The binder covered a stretch of helix and loop on an alphaproteobacterial glutathione S-transferase, where exposed aromatic side chains lay among charged ones. All structures and binding effects described here were predicted by computation, and none was measured in a laboratory.

Target sequence: MALTIYGSPRSRTMRTLWMAEELGIDYDHVSVNWDDPWLKTDEFLTINPAGAVPTIDHNGFGLGESLAINLYLAKTFSPPSGEGLYPSDPRVEANVWRWSLWAQQHLEPWVRRDGGKPVYSGATAGFALAEAHRELDRLDATLAARDWLAADRFTVADFNVACVLSPSRTPWLEMERHTPTAAWLERCYGRPAARSVRARFNAAPR

Starting minibinder, 82 residues: GLTPAEEKRLQKKYQKVLADLLQELKEALEANKGDAEAVAFYKEMIKQVKDAMNAGLNAKQLFDAGMRIFKKQAPFESARSN

Computed backbone of the complex, before any changes:
Amino acid sequence: MALTIYGSPRSRTMRTLWMAEELGIDYDHVSVNWDDPWLKTDEFLTINPAGAVPTIDHNGFGLGESLAINLYLAKTFSPPSGEGLYPSDPRVEANVWRWSLWAQQHLEPWVRRDGGKPVYSGATAGFALAEAHRELDRLDATLAARDWLAADRFTVADFNVACVLSPSRTPWLEMERHTPTAAWLERCYGRPAARSVRARFNAAPR
Amino acid sequence: GLTPAEEKRLQKKYQKVLADLLQELKEALEANKGDAEAVAFYKEMIKQVKDAMNAGLNAKQLFDAGMRIFKKQAPFESARSN
């Protein structure tokens, strides 16, 4: 099966590499930085017109947007029974979509980093952190009542939200205030695939 | 609630936060002086910060004003990065 993953592990591409590891699927990895001019060539733009990473090419199907890639891979490689990372029950599936959209629209903007550094510093850091805490309070409320976001088990909903709350971001978020979320994150990042993929790719800071 | 002393302390704190934000916006305006859209945007944000600082707001109102301005600034700057 021809799956290629484009992007440096020191970017949101780590999300895609982790998903591939969770699913136990084979892939080729092309480690290209987000600012590489090759991403703006006709060659790459044919795969992904946005010229961005992460990007996958799966048997000629090009797809960008890290959380969408995760949804696609989870659905494509999960058992049709709905027991894998992608549920078959339409109501559970709807909540997988809801949590993924929420993570991208309502959480990512306030916790994101640029070039490994916090995007917000100085006067704006406090405002960004306050907004992040408002969203984490909402996540806390859910996780105080449920072990997992969309189902009674780990699904791509948990995966996608945990990707936004990555280990590079959480030291800046005062997670000790968010006990249910912090415990849930430890379960997400404590998964064998999460540990394995980071051990494999984290060994090469340059 | 807050005691009057706590309210005064937080008002002073958030006035300083807005003053710092004002300075950062002025620096952003100068850094973008060749970009007419950015100049218009930063001038408007500066006006809004100044208006909030001079409106006699309590601590919560000052924080909320700063947050409102930040939530306009962050997407504007994000859309223009890269």

From the binder's third helix, Phe70 nestled among target Trp110, Tyr120, Thr124, Phe127 and Ala128, while Phe63 and Met67 also leaned on Phe127. Its first helix reached the same ring through Val17.

Leu21→Glu + Glu24→Leu appeared to impair predicted binding. Binder Leu21 had grazed target Ala123, Thr124 and Phe127, and Glu24 had hydrogen-bonded to the Ala123 backbone. The mutant could not be placed reliably, perhaps because it brought charge near a nonpolar patch while removing a polar contact.

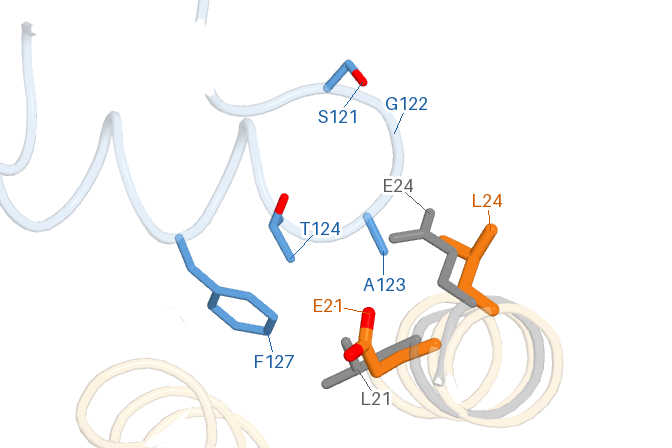
Leu21→Glu + Glu24→Leu overlaid on the earlier pose near target Ala123, Thr124 and Phe127, with old side chains gray, new ones orange and target residues blue. Throughout, dashed lines are the polar contacts of just the one model drawn; the text counts only contacts that most of the models share.

Glu24→Ala + Phe70→Leu, applied to the starting design, yielded a looser binder in the model, with no dependable pose. Alanine cannot make glutamate's side-chain hydrogen bond, and leucine would probably fill the target's aromatic patch less fully than phenylalanine.

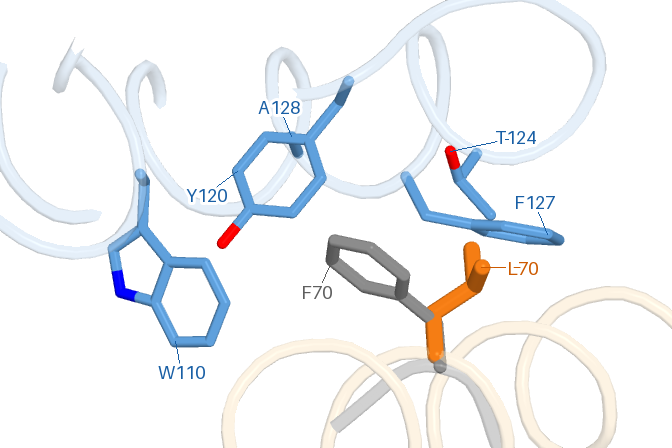
Phe70→Leu overlaid on the earlier pose among target Trp110, Tyr120 and Phe127.

Asp20→Glu + Phe63→Tyr likely favored complex formation, by prediction, and gave the new working design. Binder Asp20 had only brushed target Ala123, whereas glutamate, one carbon longer, hydrogen-bonded to its backbone. Binder Glu24 switched its bond to target Thr124, and Tyr63 stayed against target Phe127. Either replacement could have supplied the gain.

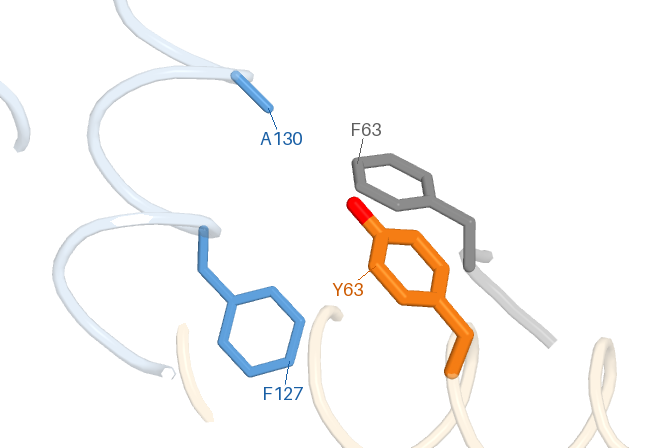
Phe63→Tyr beside target Phe127 and Ala130.

Glu24→His + Ala74→Asn + Ser81→Glu appeared to impair modelled binding severely. Binder Glu24 and Ser81 had hydrogen-bonded to target Thr124 and Arg12, respectively, and Ala74 had rested on target Trp110 and Tyr120. Bulkier side chains may have disrupted these fits, but no trustworthy pose emerged.

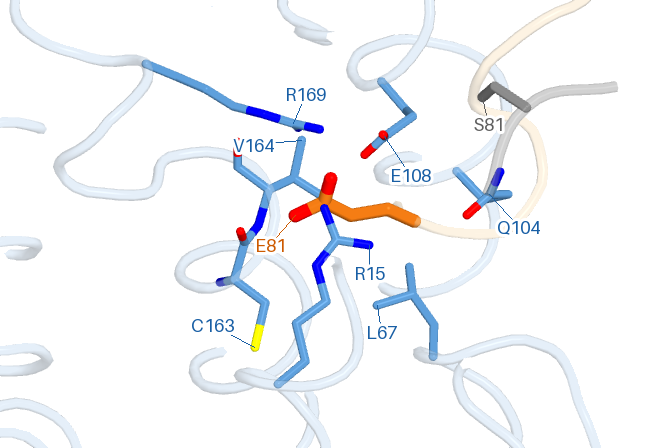
Ser81→Glu overlaid on the earlier pose near target Arg15, Gln104 and Glu108.

Gly66→Met + Met67→Tyr + Ser78→Phe, all in the third helix, yielded a much tighter predicted binder and were carried forward. Met66 packed against target Phe127, which glycine had scarcely reached, and Tyr67 lay against target Trp110 and Glu131. Phe78 traded serine's contacts with target Pro109 and Arg112 for Arg12, Gln104 and Glu108. The binder shifted, and the added packing plausibly outweighed the loss of its Lys71 salt bridge to target Glu131.

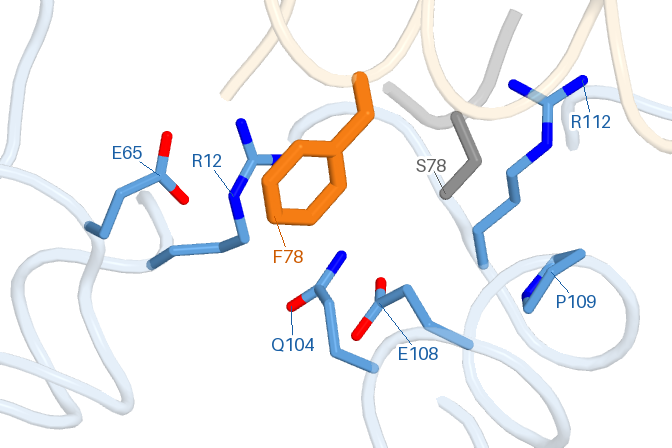
Ser78→Phe among target Arg12, Gln104, Glu108, Pro109 and Arg112.

Ala74→Phe + Phe78→Ser was predicted to disfavor complex formation strongly. Binder Ala74 had by now settled against target Pro109 and Arg112, where phenylalanine found no lasting contact, suggesting too little room for a ring. Ser78 only skimmed target Arg12, and the binder's tail let go of target Asp114.

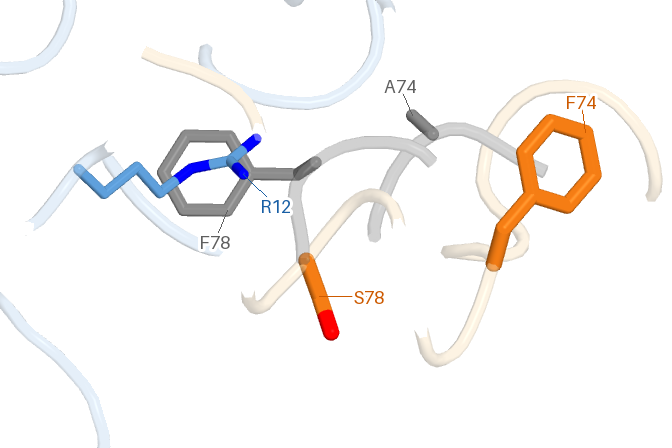
Ala74→Phe + Phe78→Ser near target Arg12, with the old binder overlaid on the new pose.

Lys16→Arg + Tyr63→Phe appeared to weaken computed binding greatly, leaving the pose uncertain. Binder Lys16 had rested on target Ala123, while Tyr63 had hydrogen-bonded to target Glu131. Phenylalanine lacks the hydroxyl for that bond, although the larger arginine may also have contributed.

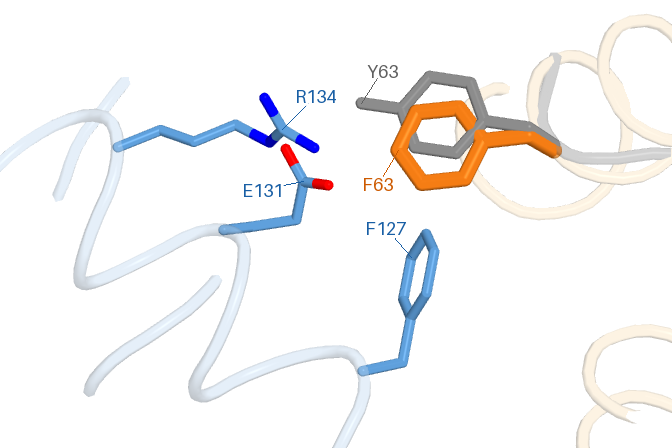
Tyr63→Phe overlaid on the earlier pose beside target Phe127, Glu131 and Arg134.

Tyr67→Gln + Phe78→Ser yielded a tighter predicted binder, which became the working design. Gln67 kept the packing on target Trp110 and added a hydrogen bond to target Glu131, a natural partner for an amide. Ser78 gave up the ring's packing but hydrogen-bonded to target Arg12. Its acceptance here suggested that Phe74 had been the main liability in the earlier Ser78 mutant.

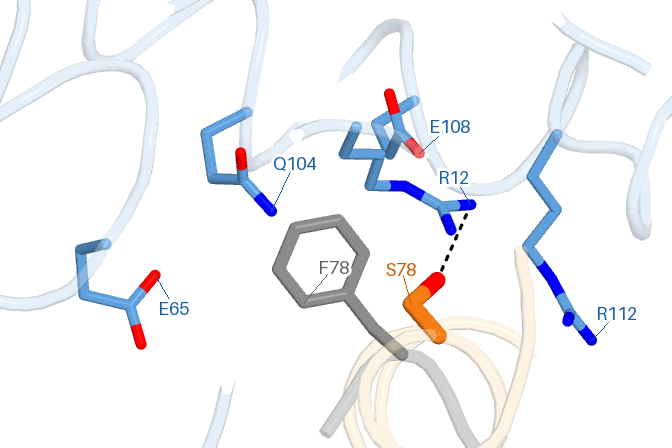
Phe78→Ser near target Arg12, Gln104 and Glu108.

Glu77→Asp + Ala79→Val likely disfavored complex formation, by a wide computed margin. Asp77 preserved the salt bridge to target Arg112, and Val79 met target Ala52 where alanine had grazed target Trp34. These local contacts did not explain the decline, though binder Ala74 left Arg112 and Asn82 lost its bond to target Asp114.

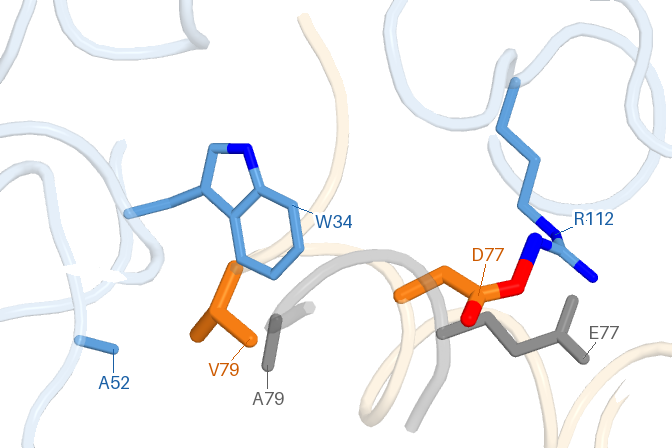
Glu77→Asp + Ala79→Val with target Trp34, Ala52 and Arg112.

Ala74→Glu + Asn82→Glu appeared to impair predicted binding sharply. Glu74 hardly reached target Arg112, forfeiting alanine's close fit. In a shifted pose, binder residue 82 left target Ser11 and Asp114 for Met14 and a salt bridge with Arg198. The new charge pair seemingly could not repay the lost contacts.

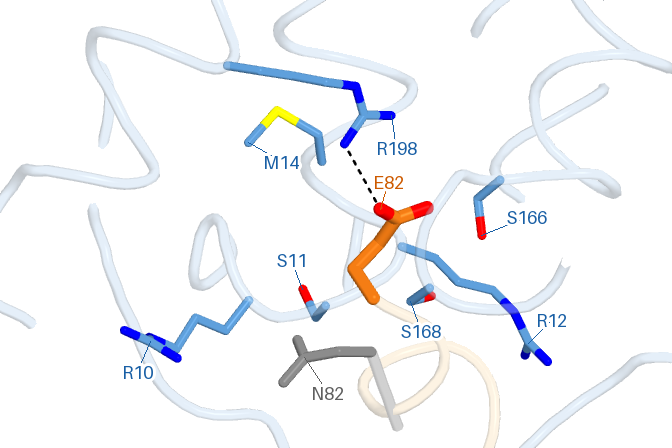
Asn82→Glu near target Ser11, Met14 and Arg198, with the old binder overlaid on the new pose.

Met66→Gly + Gln73→Ile + Ala74→Phe yielded a far looser binder in the model, without a credible pose. Binder Gln73 had been peripheral, so the likelier causes were removing methionine from target Phe127 and crowding target Pro109 and Arg112 with a ring.

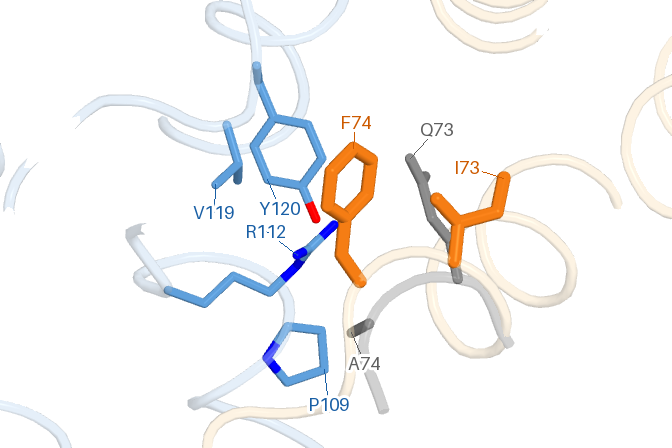
Gln73→Ile + Ala74→Phe overlaid on the earlier pose near target Pro109, Arg112 and Tyr120.

Glu24→Val + Ser78→Pro + Asn82→Ser was expected to disfavor complex formation heavily. Val24 lost the hydrogen bonds to target Ser121 and Thr124, Pro78 lost the bond to target Arg12, and Ser82 came away from target Ser11 and Asp114. Proline may also have strained the helix.

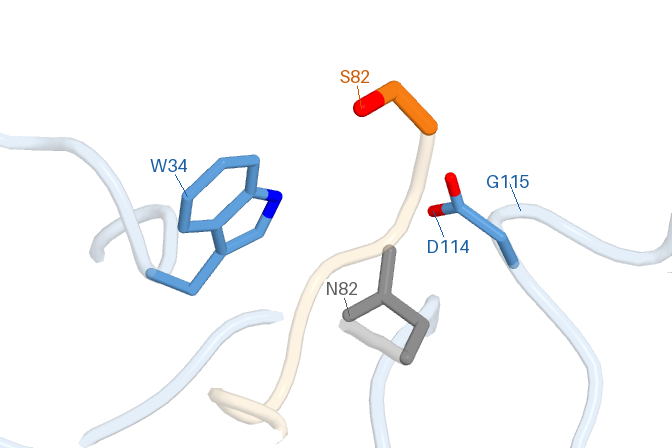
Asn82→Ser near target Trp34, Asp114 and Gly115, with the old binder overlaid on the new pose.

Met66→Leu + Ala74→Phe + Glu77→Gln appeared to reduce modelled binding greatly. Leu66 still touched target Phe127 as the pose shifted, but Phe74 again found no steady partner. Neutral Gln77 surrendered the salt bridge to target Arg112, and its backbone bond to target Arg12 apparently did not compensate.

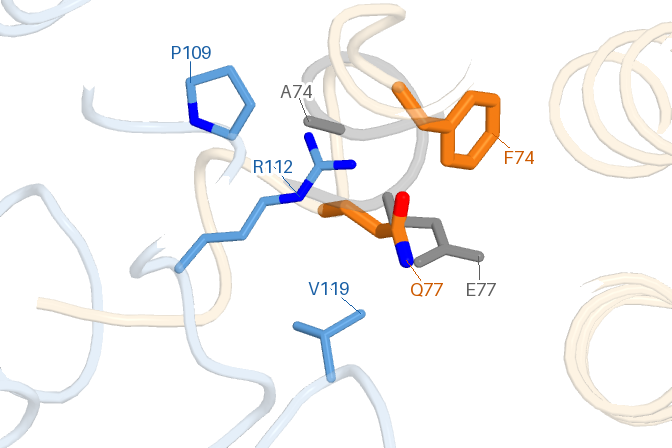
Ala74→Phe + Glu77→Gln beside target Pro109, Arg112 and Val119.

Val17→Phe + Met66→Tyr, applied to the working design, yielded a much looser predicted binder with no reliable placement. Both original residues had pressed on target Phe127, and Val17 also on target Ala123 and Thr124. Rigid rings may have overfilled this space.

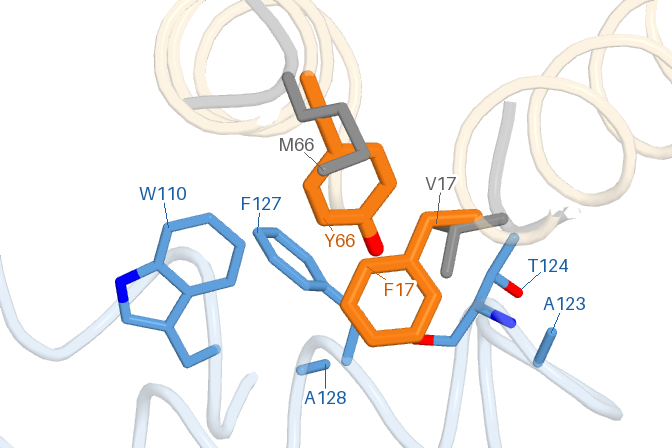
Val17→Phe + Met66→Tyr overlaid on the earlier pose around target Ala123, Thr124 and Phe127.

Glu20→Asp + Met66→Gly likely disfavored complex formation, with a large predicted loss. The shorter Asp20 no longer reached the target's Ala123 backbone, and Gly66 barely met target Phe127. The binder shifted and its Val17 and Leu21 left target Thr124, suggesting that one or both longer side chains had helped seat the first helix.

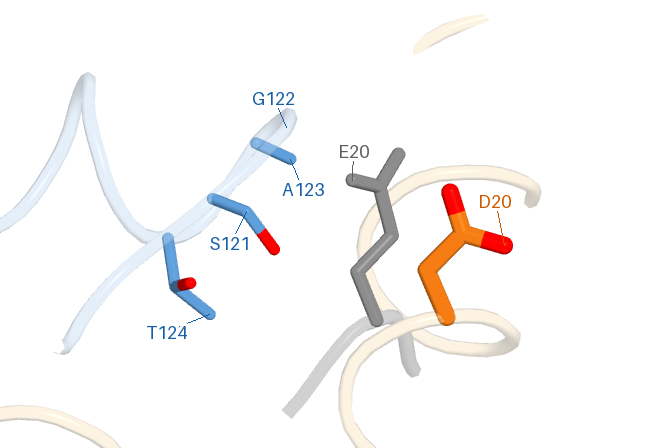
Glu20→Asp beside target Ser121, Gly122, Ala123 and Thr124.

The best design carried Asp20→Glu + Phe63→Tyr + Gly66→Met + Met67→Gln. It had a confidently modelled interface and was predicted to bind far better than the start.

Final sequence: GLTPAEEKRLQKKYQKVLAELLQELKEALEANKGDAEAVAFYKEMIKQVKDAMNAGLNAKQLYDAMQRIFKKQAPFESARSN

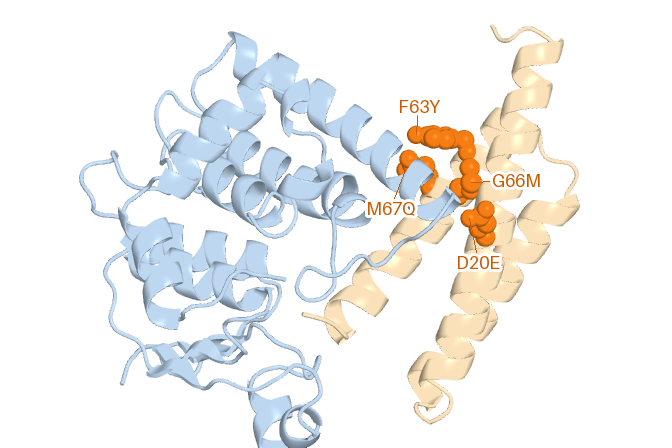
The final complex, with the target pale blue, the binder pale orange and side chains that differ from the start as orange spheres.

For this target, the predictions favored fitted nonpolar packing around its Phe127 and Trp110, supplied by a compact Val17, a flexible Met66 and an aromatic Phe70 on the binder. Around that core they favored polar groups with enough reach: glutamates at binder positions 20 and 24 for the target's Ser121 to Thr124 segment, Tyr63 and Gln67 for target Glu131, and Glu77 for target Arg112. Binder position 74 fared best as a small alanine, while Ser78, Ser81 and Asn82 offered polar contacts around target Arg12 and Asp114.

Because replacements always came in groups, these individual preferences remained inferences. The predictions argued against bulk at binder position 74, rings at 17 and 66 together, shortening the glutamates at 20 and 77, and giving up the hydrogen bonds of Glu24 or the tail.